Scientist: The target is a HEPN domain-containing protein from Streptomyces.

Target sequence: MRETSRPSNVALGHITLGGSLYEDPQTPQDWEDVALERRSDAVELRRAERHVACLYYLGFTAECFAKALCVARGRTVPRGRDGHNVLVILEQAGFSPQVLPQEVRSFLADRDVALRYQPVLPEDVKIEDEIRAANRFVSWCTTQLRRRSRTHSTGARRRNAP

Starting minibinder: SLRAEAKAIFRRVVSLPPADLESLRRPASDLQDRLADSDDPDLDEARVIVFDASLIIRFGGGEVDIYRDAWQ

Colleague: All the structures and binding effects here are predictions, and none has been measured.

Scientist: With the starting binder as our template, does the A70I variant retain, exceed or fall short of its binding?

Colleague: It is predicted to retain it. A70, in a binder loop, only grazes target R46. Isoleucine rests against target R46 and I131, and binder R47 picks up contact with target T143. The extra packing brings no clear gain, so the template keeps alanine.

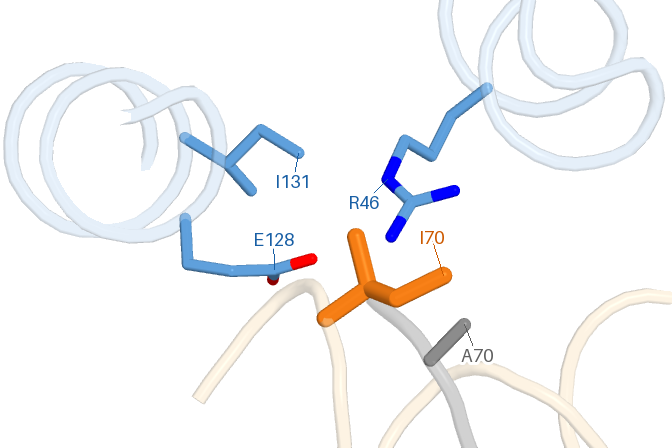
A70I beside target R46, E128 and I131, with the old side chain gray, the new one orange and target residues blue. Each close-up shows one of several predicted models, with close polar atoms joined by dashes; the text goes by what most predictions agree on, which may be fewer bonds.

Scientist: Is the D33S+R47E variant a stronger binder than the template?

Colleague: No, it is predicted to be far weaker, with no reliable bound arrangement. Binder D33, on helix 2, forms salt bridges with target R146 and R150, which neutral serine cannot do. Binder R47, on helix 3, sits near the like-charged target R147, so glutamate looks reasonable there, but this pair cannot show its separate effect.

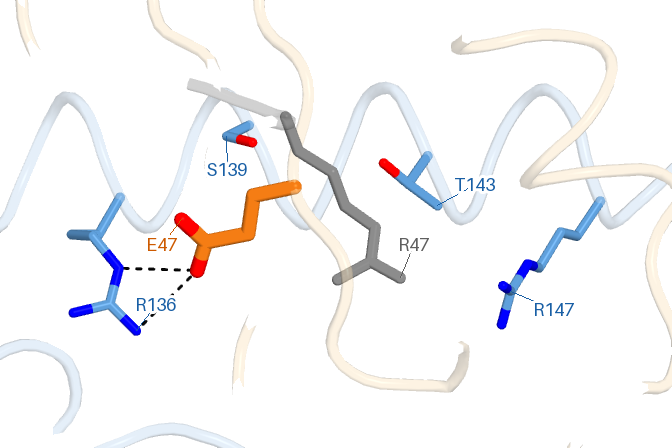
R47E with target R136, S139, T143 and R147.

Scientist: So if I introduce S54L+F59N, does binding go down?

Colleague: Yes, predicted binding drops. Both sit on binder helix 3, where S54 has no consistent target contact and F59 lies against target S40. The variant adds a hydrophobic side chain at one position and trades an aromatic ring for a small amide at the other. Its placement is uncertain, and neither mutation can be singled out.

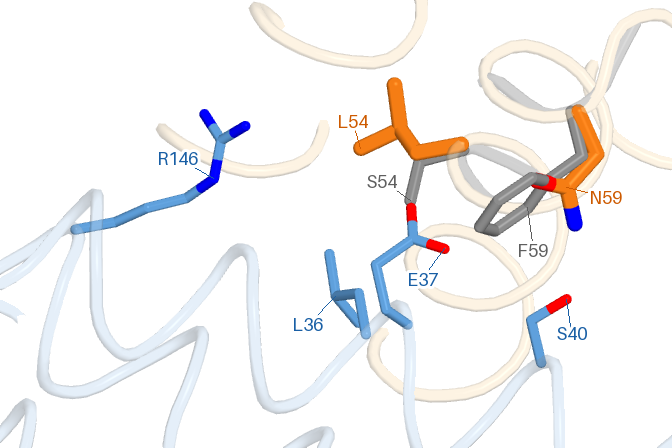
S54L+F59N laid onto the template's pose, with target L36, E37, S40 and R146.

Scientist: After D65L, how well does this binder bind?

Colleague: Probably far less well than before, according to the prediction. D65, on binder helix 4, forms a salt bridge with target R47. Leucine has no charge to offer that arginine, and the variant finds no convincing pose, which suggests the pairing helps hold helix 4 in place.

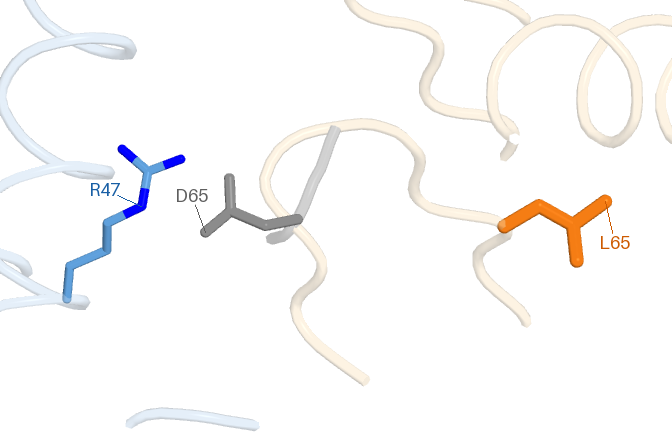
D65L laid onto the template's pose, with target R47.

Scientist: Any binding penalty from D33S alone?

Colleague: Yes, a large predicted penalty, again without a dependable pose. Serine can hydrogen bond, but it is short and uncharged, apparently a poor substitute for a carboxylate between target R146 and R150. This mutation is enough to account for the loss with D33S+R47E, leaving the effect of binder R47E unknown.

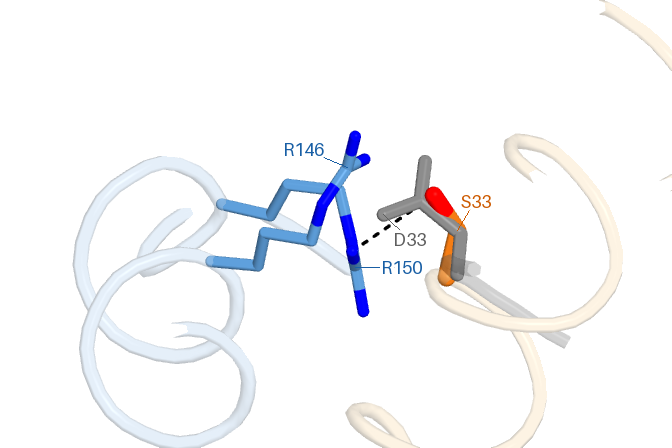
D33S with target R146 and R150.

Scientist: Would the R58M variant hurt the binder's grip on the target?

Colleague: Yes, it is expected to weaken binding. R58, on binder helix 3, forms a salt bridge with target D33 and leans on target L36. Methionine keeps a long, flexible chain that could pack there, but lacks the charge, and the variant cannot be placed with confidence.

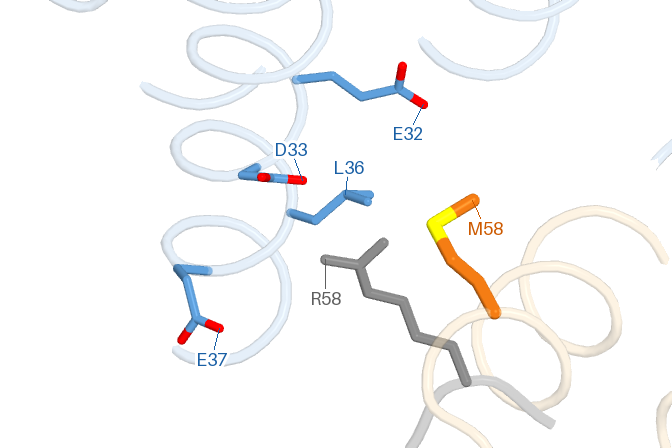
R58M with target E32, D33, L36 and E37.

Scientist: Does R58A match the template's binding, beat it or fall short?

Colleague: It falls short in the prediction, also with an unresolved pose. Alanine gives up both the charge that meets target D33 and the reach toward target L36. Since long methionine and short alanine both lose ground, the missing positive charge is the likeliest shared cause.

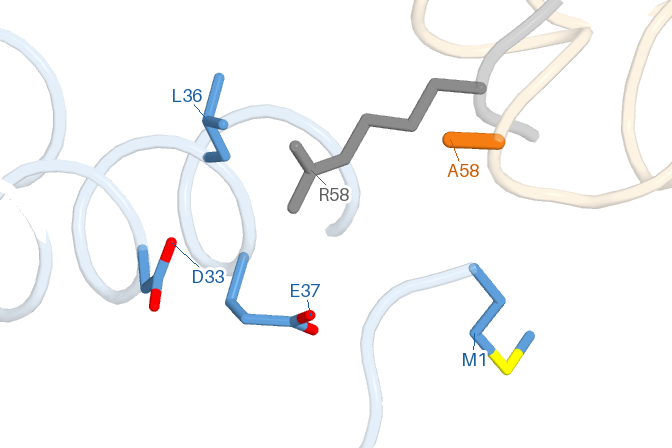
R58A with target M1, D33, L36 and E37.

Scientist: Is the Q32D+Y67L variant a stronger binder than the template?

Colleague: No, it is modelled as far weaker, and no trustworthy pose emerges. Q32, on binder helix 2, hydrogen bonds to target R146 and lies along it. Aspartate has a suitable charge but less reach. Y67, on binder helix 4, hydrogen bonds to target R39, which leucine's side chain cannot do. Either mutation, or both, could be responsible.

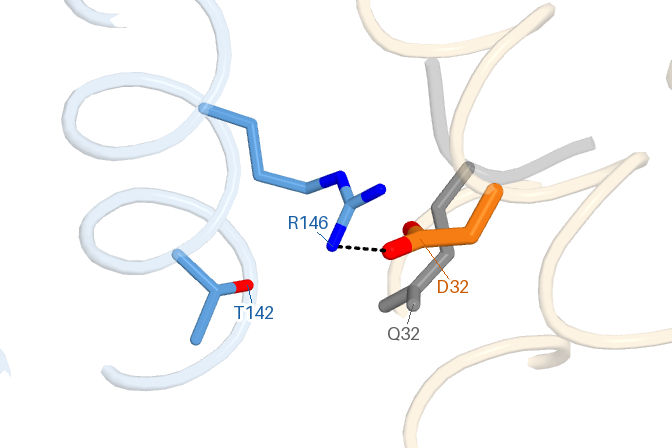
Q32D with target T142 and R146.

Scientist: If I introduce E63Q, does binding go down?

Colleague: No, predicted binding holds about steady. E63, on binder helix 4, forms a salt bridge with target R39 and touches V43. Glutamine keeps the V43 contact, hydrogen bonds to target S40, including its backbone, and both packs against and hydrogen bonds to target E44. Meanwhile, binder F51 loses target S139, and binder G62 loses its backbone hydrogen bond to target R47. Gains and losses seem to cancel, and the template is unchanged.

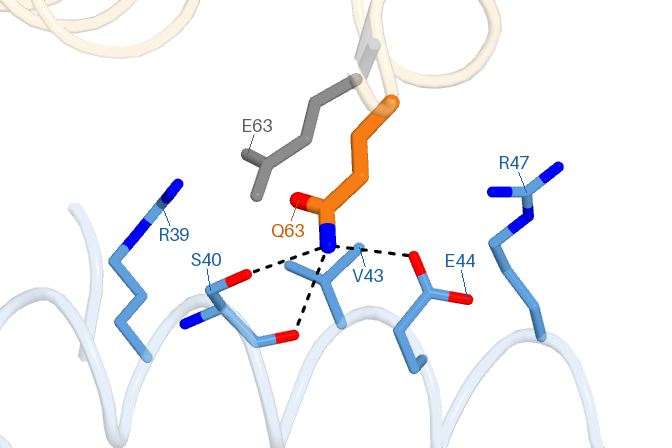
E63Q with target R39, S40, V43, E44 and R47.

Scientist: How well does the binder bind after D65H?

Colleague: Probably much less well, as modelled, with no well-defined pose. Histidine is polar, but it cannot supply the negative charge that binder D65 presents to target R47. Taken with D65L, this suggests that the template needs the acid here, and polarity alone is not enough.

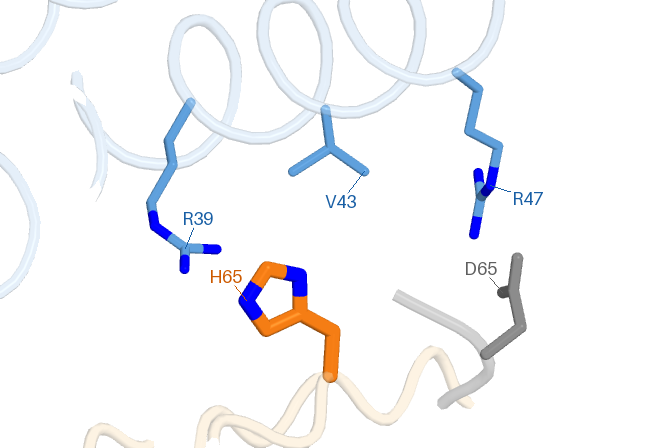
D65H laid onto the template's pose, with target R39, V43 and R47.

Scientist: Any binding penalty from L55A+F59N?

Colleague: None; it's a large predicted bonus, and this variant becomes the template. On binder helix 3, L55 lies against target R39 and F59 against S40. With the smaller side chains, the binder shifts: A55 meets target L36, while N59 just brushes target E37.

Scientist: How can less bulk help?

Colleague: It may let the binder settle into a better position. Binder D44 gains a salt bridge with target R136 and a hydrogen bond to S139, and binder A36 now packs against target R146. Binder R47 escapes the like charge of target R147, although binder F51 gives up target V138 and S139. Neither mutation can take the credit alone, and F59N also appears in the S54L+F59N variant, predicted to be weaker, so context seems to matter.

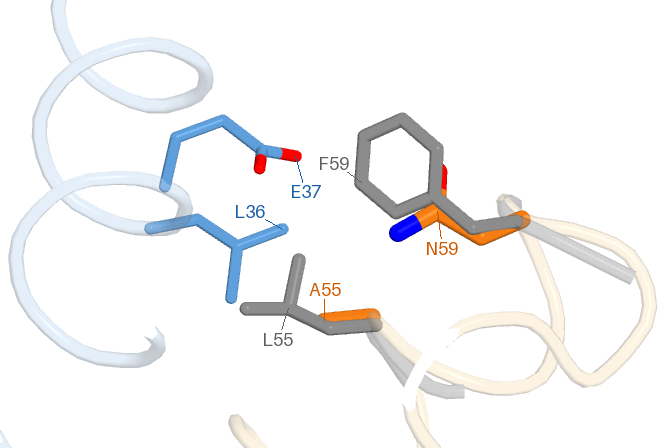
L55A+F59N with target L36 and E37, the old binder laid onto the new pose.

Scientist: Would A55I+E63Q hurt the new template's grip?

Colleague: No, binding is expected to stay about level. Binder I55 touches target L36, as alanine does. In the shifted pose, binder E63 hydrogen bonds to target S40 but lies near the like-charged E37. Glutamine removes that repulsion, yet only skims target S40 and E44. Binder R58 gains packing with target L36, and binder I66 and D69 with target R47, while binder A36, F51 and D65 each give up a contact. It looks like an even trade, so neither mutation is kept.

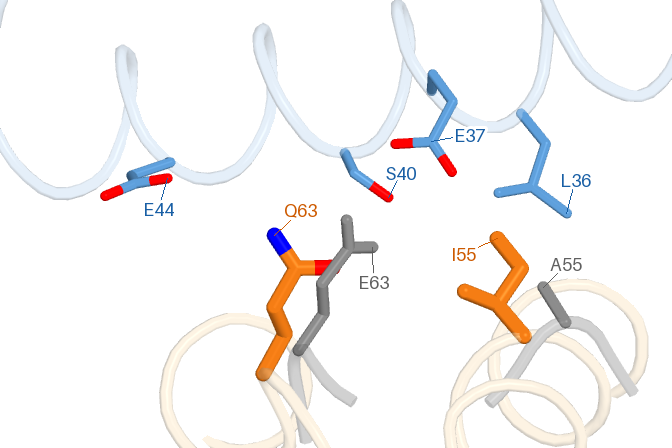
A55I+E63Q with target L36, E37, S40 and E44.

Scientist: Does L43D+E63W retain, exceed or fall short of the template's binding?

Colleague: It is predicted to fall short. Position 43, on binder helix 3, has no lasting target contact as either residue. Binder W63 spreads over target L36, E37 and S40, but binder A36 loses target T143, and binder Y67 loses its hydrogen bond to S40. The ring may be too bulky, or aspartate may unsettle the binder's own helix; the pair cannot tell us which.

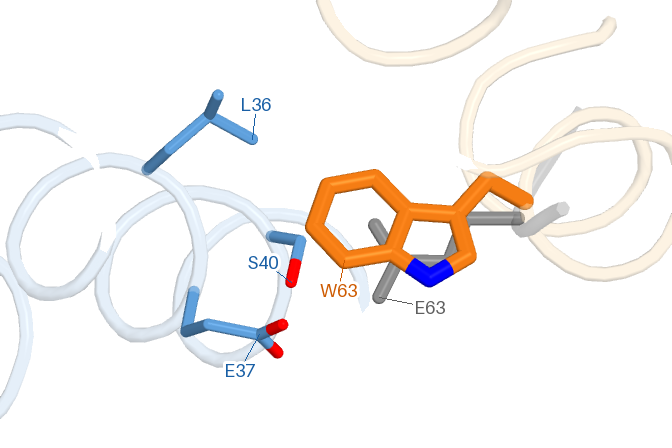
E63W with target L36, E37 and S40.

Scientist: Is the E63L variant a stronger binder than the template?

Colleague: Yes, it is predicted to be far stronger, and it becomes the template. Leucine packs against target S40 and removes the negative charge near target E37, even though binder positions 63 and 67 both stop hydrogen bonding to S40. Glutamine also removes that charge without a gain, albeit alongside A55I, so a medium-sized nonpolar side chain probably contributes a good fit as well.

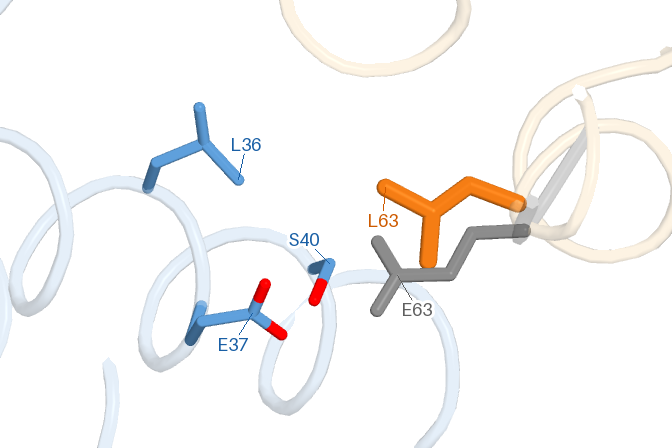
E63L with target L36, E37 and S40.

Scientist: So if I introduce S38A+V48G, does binding go down?

Colleague: Yes, it drops sharply in the prediction, and the pose becomes uncertain. S38, in a binder loop, has only a glancing contact with target R147. V48, on binder helix 3, nestles against target N135, V138 and S139. Glycine removes that side chain and tends to destabilize helices, making V48G the likelier cause, though it is not isolated here.

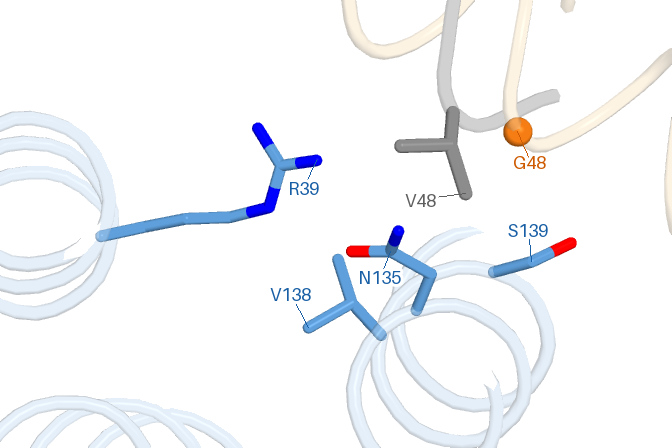
V48G with target R39, N135, V138 and S139.

Scientist: After D39E+D52Y, how well does this binder bind?

Colleague: Probably far less well, going by the prediction. Binder D39, in a loop, forms a salt bridge with target R147, but the longer glutamate holds no stable contact despite having the same charge. D52, on binder helix 3, forms a salt bridge with target R39. Tyrosine replaces it with packing on target L36 and R39 and hydrogen bonds to R39, S40 and the L36 backbone. Binder Y67 gains target L36, but binder Q32, R47 and V48 lose contacts with target R146, T143 and N135, respectively. The new contacts apparently cannot repay these losses, though the blame cannot be divided between the mutations.

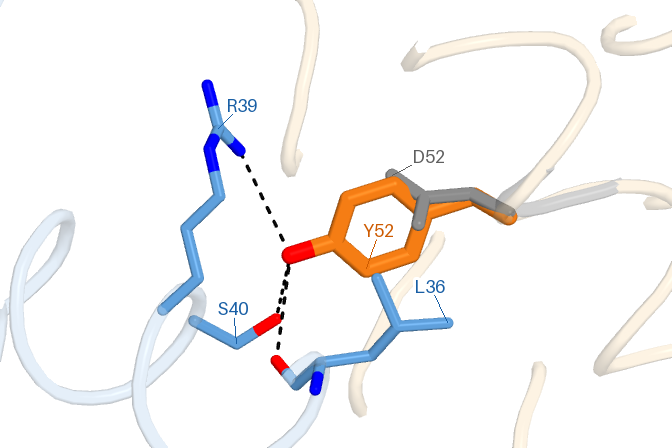
D52Y with target L36, R39 and S40, the old binder laid onto the new pose.

Scientist: Which design comes out best overall?

Colleague: The one carrying L55A+F59N+E63L, which has a confidently modelled interface and is predicted to bind far better than the start.

Final sequence: SLRAEAKAIFRRVVSLPPADLESLRRPASDLQDRLADSDDPDLDEARVIVFDASAIIRNGGGLVDIYRDAWQ

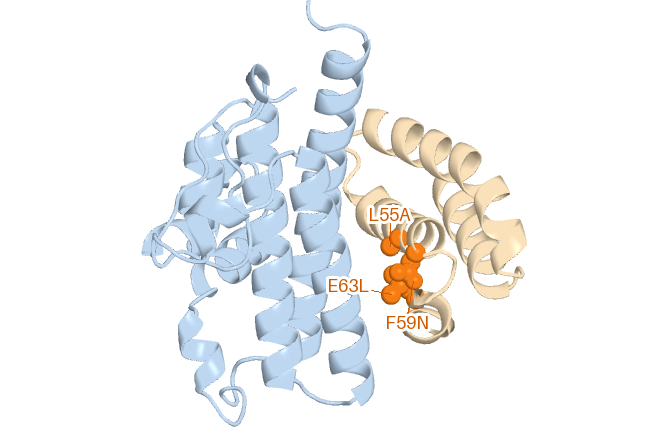
The final complex, with the target pale blue, the binder pale orange and side chains that differ from the start as orange spheres.

Scientist: What does this target want from a binder?

Colleague: The predictions favor well-placed acids facing its arginine-rich helices: binder D33 and D37 toward target R146 and R150, D39 toward R147, D44 toward R136, and D52 toward R39. Binder R58 supplies the opposite charge for target D33. Single mutations support binder D33, R58 and D65 most directly, all on the starting template; in the final pose, D65 meets target R47 through a backbone hydrogen bond.

Around these charges, the predictions favor moderate packing, with binder V48 against target V138, F51 against L36, F65 and T142, and I66 and Y67 against V43. They also favor the smaller pair A55 and N59 together, and leucine at binder position 63 against target S40. They argue against stripping the key charges, leaving an acid beside target E37 in the shifted pose, or counting on a larger side chain with more contacts to improve predicted binding.